# Designing a minibinder against a Crateriforma phosphohistidine phosphatase

The target is a phosphohistidine phosphatase from Crateriforma, or possibly one domain of it.

Target sequence: MDIPRLLLMRHAKSDWSDAGLDDHKRPLNRRGRHDAPRMADWVGQLGDLPDRILCSTATRARQTVDALVDRWDPSVDVIHTDELYLASPAGILGVIADSAGDAETLMVVGHNPGMATLASLLAGRPLEMPTAAIAVYSRSASTWDQIRDGGDVRCIGWMKPKAL

Starting binder: SMTVEELAEAAEELKEVLERRLREGGLSEEAINEAAAKFEKAAREIMAKAETEKLEDLAEDMGQIAHYIIKQAEEEHERAQQ

Modelled complex:
């Protein structure tokens, strides 16, 4: 029986050549478009692809997930929600509780600083989340809404584009 | 490539964007000053990494934290208006 997993991902690198862009519409830059497929391949090597992806509605997050799904089986269930856009750690946990359903392997794609803060809280130690980084946790809680600070998950993996 | 001086200038521009957005949103000067102080603290922590990390990565972190602080302040303001 597979152990349930949580993957927390910060979107890939975005385009800051124009700071005046509507931030919600800020796209990936060329490095982000290069890194996201490479991170997808790394996730594939873990053995279990996400059943469900919860994704921020920001353009850069959508584009990150599009690159992942393009590399994987198209049967992955992707849910976009505004509640993940620049969400706090508590906001991210709330979306997981509300929208993870019965997924066995759940991925969440969002933004710092909330994502790095949540990843560190769940790992029980500081954990950097550069763009496109993925933290992987095994879940022992019986339901997704029971996840708490370090008590119900254990960090079992981490990767960033520069470490590939 | 970006210089440390350009990163510092970007931080000042983002602070001005933050202050303007929140003032236009009707937040009090006290709330604006609190948000700006949070940004200044975060920006100093990011600038402290300038000798060991790529400046372009730090610029992304700077921009994202500015927008995060703006969003949190706007949401708090909206709840207070109820």
């Amino acid at each position: 029986m597979d152990i349930p997993r949580l993957l927390l991902m910060r979107h890939a690198k975005s385009d800051w050549s124009d700071a005046g862009l509507d931030d919600h519409k800020r796209p990936l830059n060329r490095r982000g478009r290069h890194d996201a497929p490479r991170m997808a391949d790394w996730v594939g090597q873990l053995g279990d692809l996400p059943d469900r992806i919860l994704c921020s509605t920001a353009t850069r997050a959508r584009q990150t997930v599009d690159a992942l799904v393009d590399r994987w089986d198209p049967s992955v269930d992707v849910i976009h929600t505004d509640e993940l856009y620049l969400a706090s750690p508590a906001g991210i946990l709330g979306v997981i509780a509300d929208s993870a359903g019965d997924a066995e392997t759940l991925m969440v794609v969002g933004h710092n600083p909330g994502m790095a803060t949540l990843a560190s809280l769940l790992a029980g130690r500081p954990l950097e989340m550069p763009t496109a980084a993925i933290a992987v946790y095994s879940r022992s809680a019986s339901t997704w809404d029971q996840i708490r600070d370090g008590g119900d998950v254990r960090c079992i993996g981490w990767m960033k584009p520069k470490a590939l | 490539s970006m210089t440390v001086e350009e990163l510092a200038e970007a931080a000042e521009e983002l602070k001005e964007v933050l202050e303007r957005r929140l003032r236009e949103g009707g937040l009090s000067e006290e709330a604006i000053n609190e948000a700006a102080a949070k940004f200044e603290k975060a920006a100093r922590e990011i600038m402290a990494k300038a000798e060991t990390e790529k400046l372009e990565d730090l610029a992304e972190d700077m921009g994202q934290i500015a927008h995060y602080i703006i969003k949190q302040a706007e949401e708090e303001h909206e709840r207070a208006q109820q």

All structures and effects on binding here come from a structure prediction model, so they are presumably reasonable guesses rather than measurements.

## K54->E

Binder K54 sits in a loop near the target's R31 and K162, which share its positive charge. What happens when it becomes glutamate?

Prediction: The change is expected to enhance affinity, and this mutant becomes the running best. E54 forms salt bridges with both residues, though simply removing the repulsion may explain the gain.

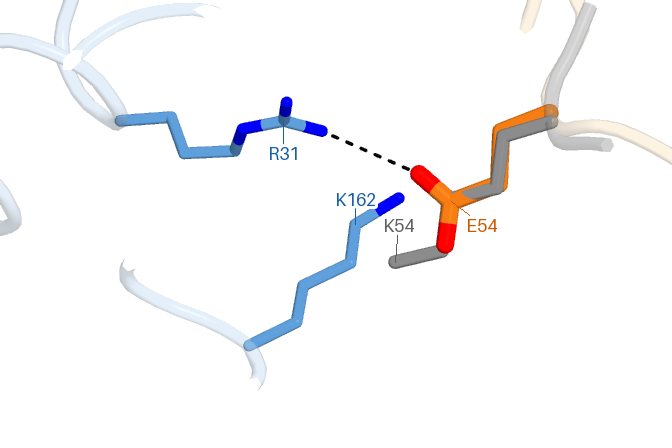
K54->E beside target R31 and K162, with the old side chain gray, the new one orange and target residues blue. The close-ups each come from a single predicted structure, whose polar contacts are dashed; the text counts only contacts that most of the models share.

## Q64->M

Q64, on the binder's third helix, hydrogen-bonds to target R10, H11 and the backbone of N112. How does methionine fare there?

Prediction: Binding is predicted to weaken sharply. M64 rests against target R60 but makes none of those hydrogen bonds, and nearby contacts rearrange. This polar pocket probably suits a greasy side chain poorly.

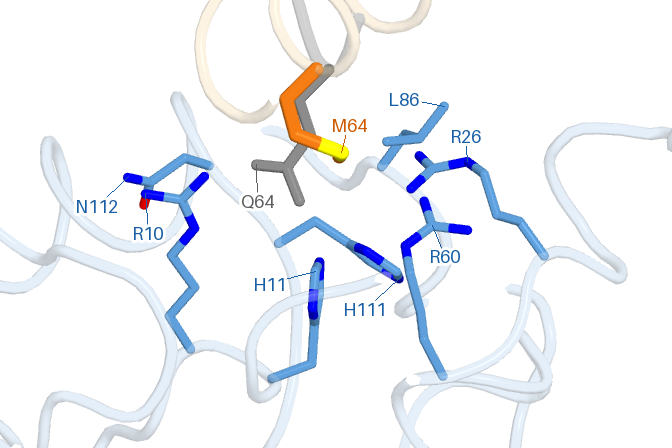
Q64->M with target R10, H11, R60 and N112.

## E54->D

Binder E54 pairs with target R31 and K162. Does a shorter acid make a difference?

Prediction: Aspartate is predicted to be tolerated, with no clear gain, so E54 stays. D54 keeps both salt bridges, suggesting that exact reach matters little in this loop.

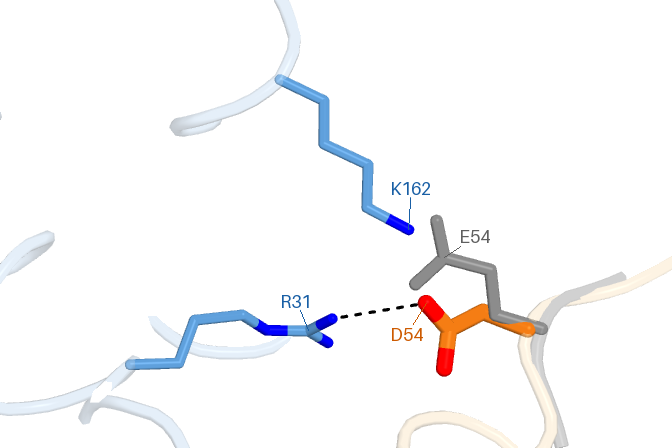
E54->D with target R31 and K162.

## D57->Y

On the third helix, binder D57 also forms salt bridges with target R31 and K162. What if an aromatic ring takes its place?

Prediction: Expected affinity is about the same, and D57 is retained. Y57 lies against both residues and hydrogen-bonds to R31, which may compensate for the lost charge pairing.

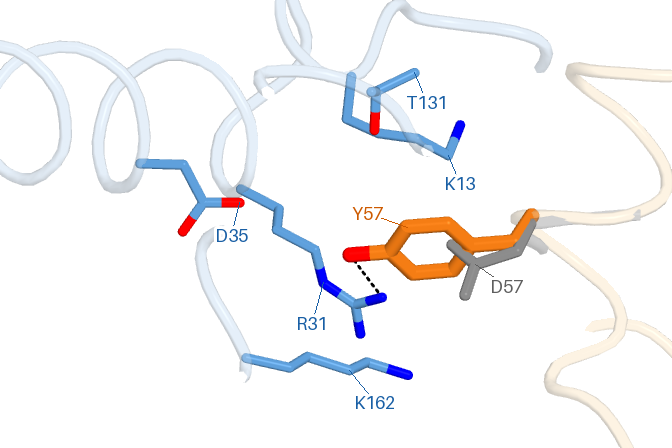
D57->Y with target K13, R31 and K162.

## A10->L

Binder A10, on the first helix, has no consistent contact with the target. What does a larger hydrophobic side chain do here?

Prediction: Leucine is predicted to be advantageous and joins E54 in the running best. L10 reaches A19 in a target loop, while binder H67 gains contact with target W16. Extra nonpolar contact is a plausible cause, although the pairings around target K13 shift too.

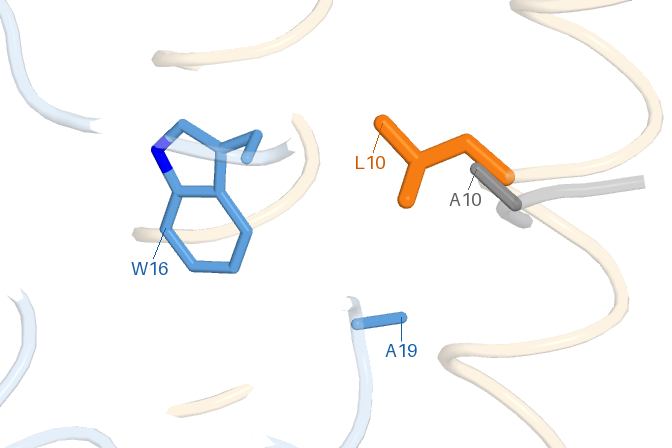
A10->L with target W16 and A19.

## E60->T

Binder E60, on the third helix, nestles against target K13, S14, W16 and T131. It hydrogen-bonds to W16 and to both the side chain and backbone of S14. How does a small polar residue compare?

Prediction: This mutant is expected to have much lower affinity. T60 touches only T131, so threonine appears too short to engage the loop that carries S14 and W16.

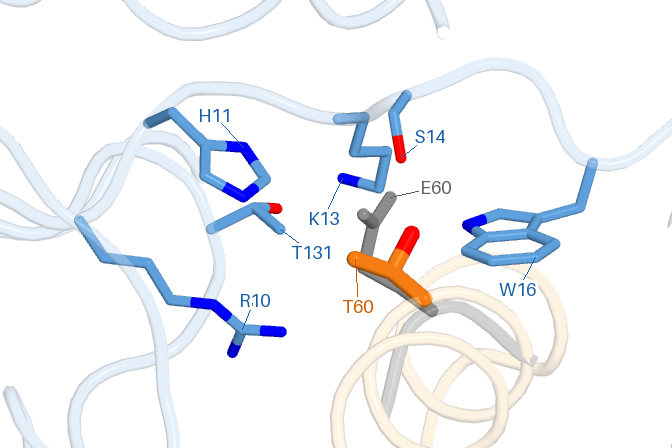
E60->T with target K13, S14, W16 and T131.

## E60->L

The running best still has E60, with its close fit and its hydrogen bonds to target S14 and W16. What about leucine, which is nearer in size but nonpolar?

Prediction: Leucine is predicted to be very damaging. L60 touches the same target residues but forms no hydrogen bonds, and binder Q64 loses its bond to target N112. Filling the space is apparently not enough.

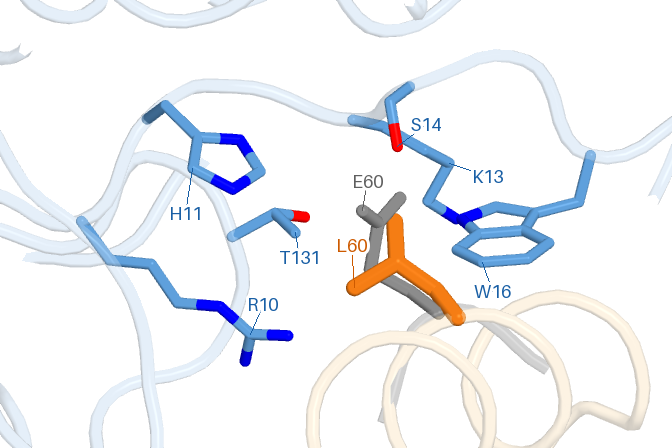
E60->L with target K13, S14, W16 and T131.

## E54->P

Proline has no charge and restricts the backbone. What follows when it replaces binder E54, the loop partner of target R31 and K162?

Prediction: The change is predicted to be tolerated, and the running best keeps E54. P54 only grazes K162. Since the salt bridges seem dispensable, the earlier gain here probably comes mostly from removing lysine.

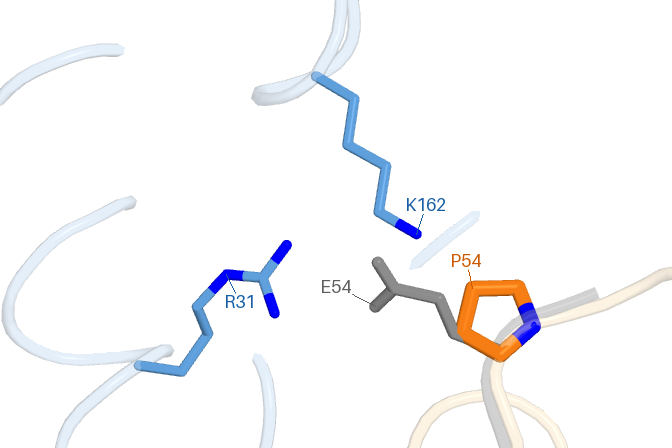
E54->P with target R31 and K162.

## E54->D with L10 present

Binder E54 still pairs with target R31 and K162, but the running best now includes L10. How does aspartate behave in this background?

Prediction: Again, no real shift in affinity is expected, and E54 remains. D54 makes the same salt bridges, consistent with a position that accepts either acid.

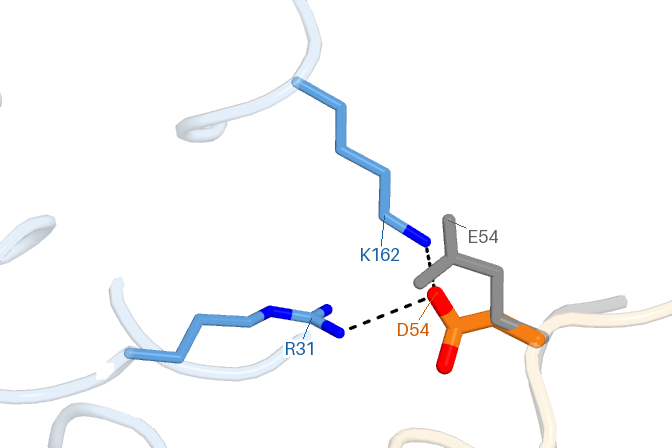
E54->D in the L10 background, with target R31 and K162.

## E56->R

Binder E56, on the third helix, forms a salt bridge with target R31. What does reversing its charge do?

Prediction: Arginine is predicted to weaken binding greatly. R56 finds no stable partner, and the interface shifts: binder L10 and L14 leave target A19, while binder R44 meets target W16. Repulsion from the target's R31 and K13 is a likely cause.

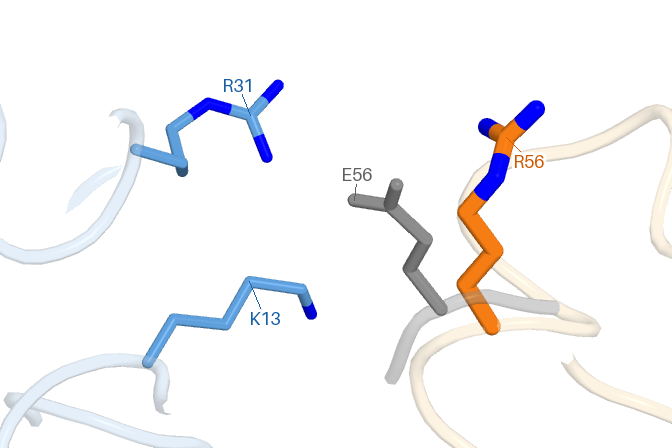
E56->R with target K13 and R31.

## E60->H

Histidine offers both bulk and hydrogen bonding. How does it compare with binder E60, which bonds to target S14 and W16 and lies against K13 and T131?

Prediction: It is expected to reduce affinity substantially. H60 keeps the packing and the bond to the S14 backbone, but loses the bonds to the S14 side chain and W16. Binder L10 also slips off target A19. Together, the substitutions at 60 suggest a need for glutamate's particular reach, charge and hydrogen bonding.

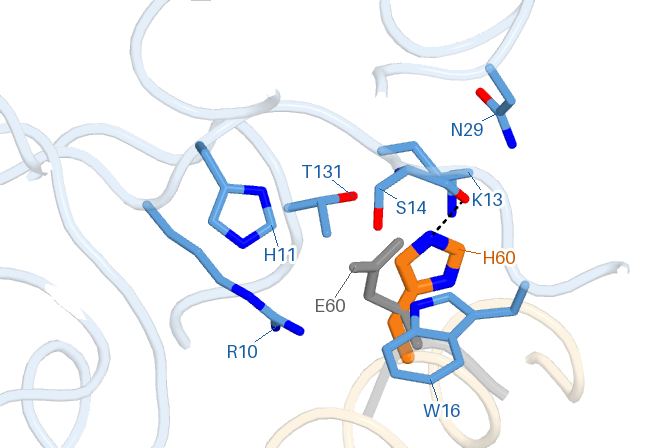
E60->H with target K13, S14, W16 and T131.

## V17->Q

Binder V17, on the first helix, just brushes target A19 and G20. What comes of a longer, polar side chain?

Prediction: Glutamine is predicted to be tolerated without improving matters, so V17 stays. Q17 hydrogen-bonds to the A19 backbone, but binder L10 and L14 lose touch with that residue. The gain and losses may cancel.

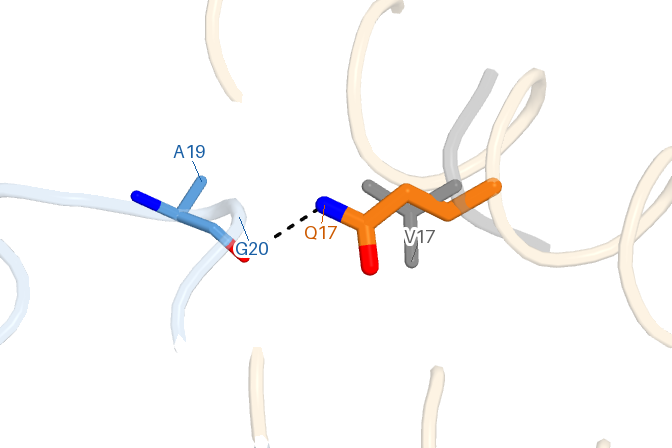
V17->Q with target A19 and G20.

## E56->D

Binder E56 reaches target R31 through a salt bridge. What if the charge stays but the side chain shortens?

Prediction: Binding is predicted to be essentially unchanged, and E56 is kept. D56 loses the bridge and makes only glancing contact with target K13. The damage from arginine therefore probably reflects its positive charge or bulk more than the missing bridge.

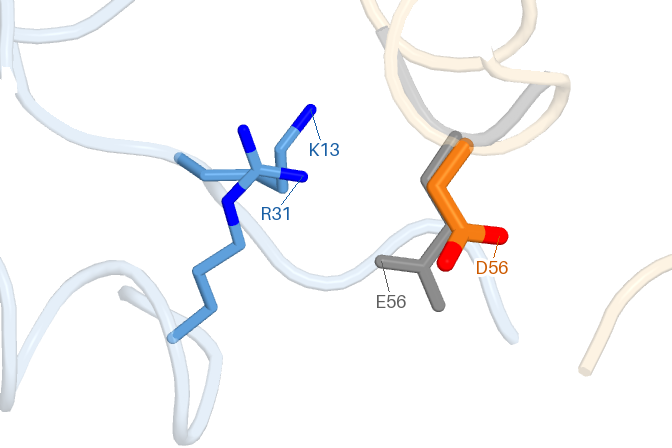
E56->D with target K13 and R31.

## Q64->E

In the running best, binder Q64 hydrogen-bonds to target H11 and the N112 backbone. What is the effect of a similar shape with a negative charge?

Prediction: Glutamate is predicted to strengthen binding, and the running best now carries E54, L10 and E64. E64 keeps those bonds, adds salt bridges with target R10 and R60, and hydrogen-bonds to H111 while fitting against both histidines. An acid plausibly complements this arginine-lined pocket.

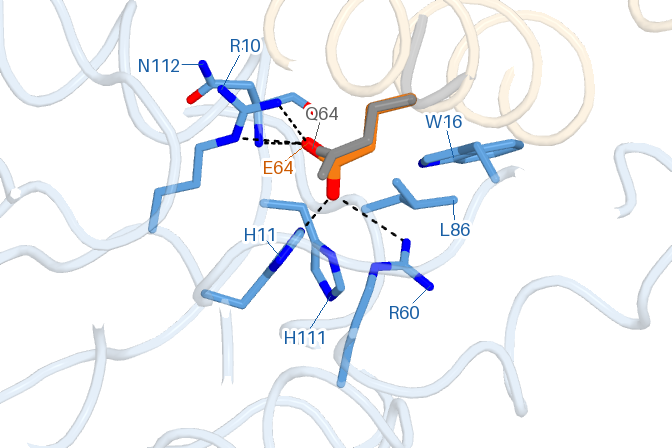
Q64->E with target R10, H11, R60, H111 and N112.

## E64->S

Binder E64 engages target R10, H11, R60, H111 and N112. What happens with a small, neutral serine?

Prediction: Serine is predicted to be tolerated, with about the same affinity, and E64 stays. Of those partners, S64 keeps only R10, through a hydrogen bond. The contacts do not explain why so little is lost, and they leave it doubtful that charge alone accounts for glutamate's advantage over glutamine.

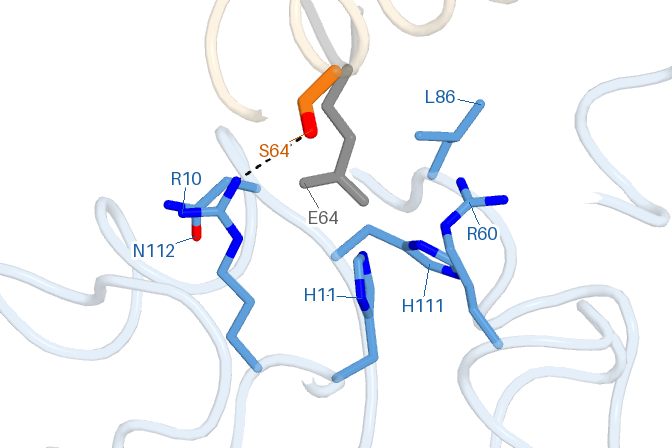
E64->S with target R10, H11, R60, H111 and N112.

## The resulting design

The best design overall combines K54->E, A10->L and Q64->E. It is predicted to bind far more strongly than the starting binder, and its interface is modelled with confidence.

Final binder: SMTVEELAELAEELKEVLERRLREGGLSEEAINEAAAKFEKAAREIMAKAETEELEDLAEDMGEIAHYIIKQAEEEHERAQQ

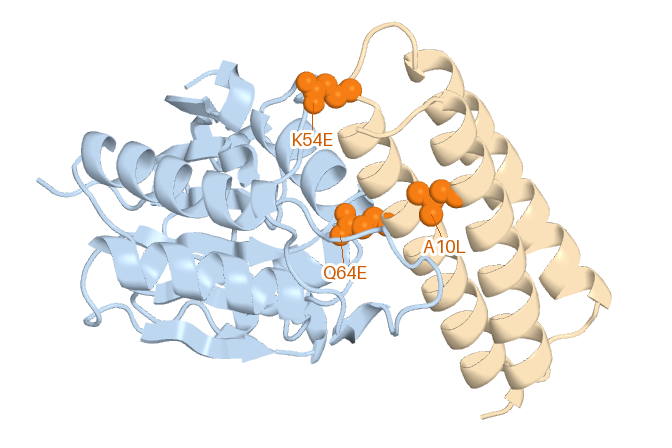
The whole final complex, with the target pale blue, the binder pale orange and side chains that differ from the start as orange spheres.

## What this target wants

The predictions favor an acidic face on the binder's third helix and the preceding loop, opposite the target's arginines and lysines. Binder E60 looks the most demanding: it hydrogen-bonds to target S14 and W16 and pairs with K13, and threonine, leucine and histidine are all predicted to be very damaging. Position 64 favors glutamate or serine in the pocket around target R10, H11, R60 and H111, with glutamine less suitable and methionine far less so.

Near target R31 and K162, the main lesson is to avoid positive residues at binder positions 54 and 56. The choice is otherwise fairly loose among the residues tried: glutamate, aspartate or proline at 54, either acid at 56, and aspartate or tyrosine at 57.

Nonpolar contacts complete the interface, with leucine favored over alanine at binder position 10, beside target A19. Binder I65, Y68 and K71 cover the target patch of Y85, L86 and P113, binder H67 rests on target D23, and binder D61 pairs with target R10. These positions are never varied, so their preferences remain untested.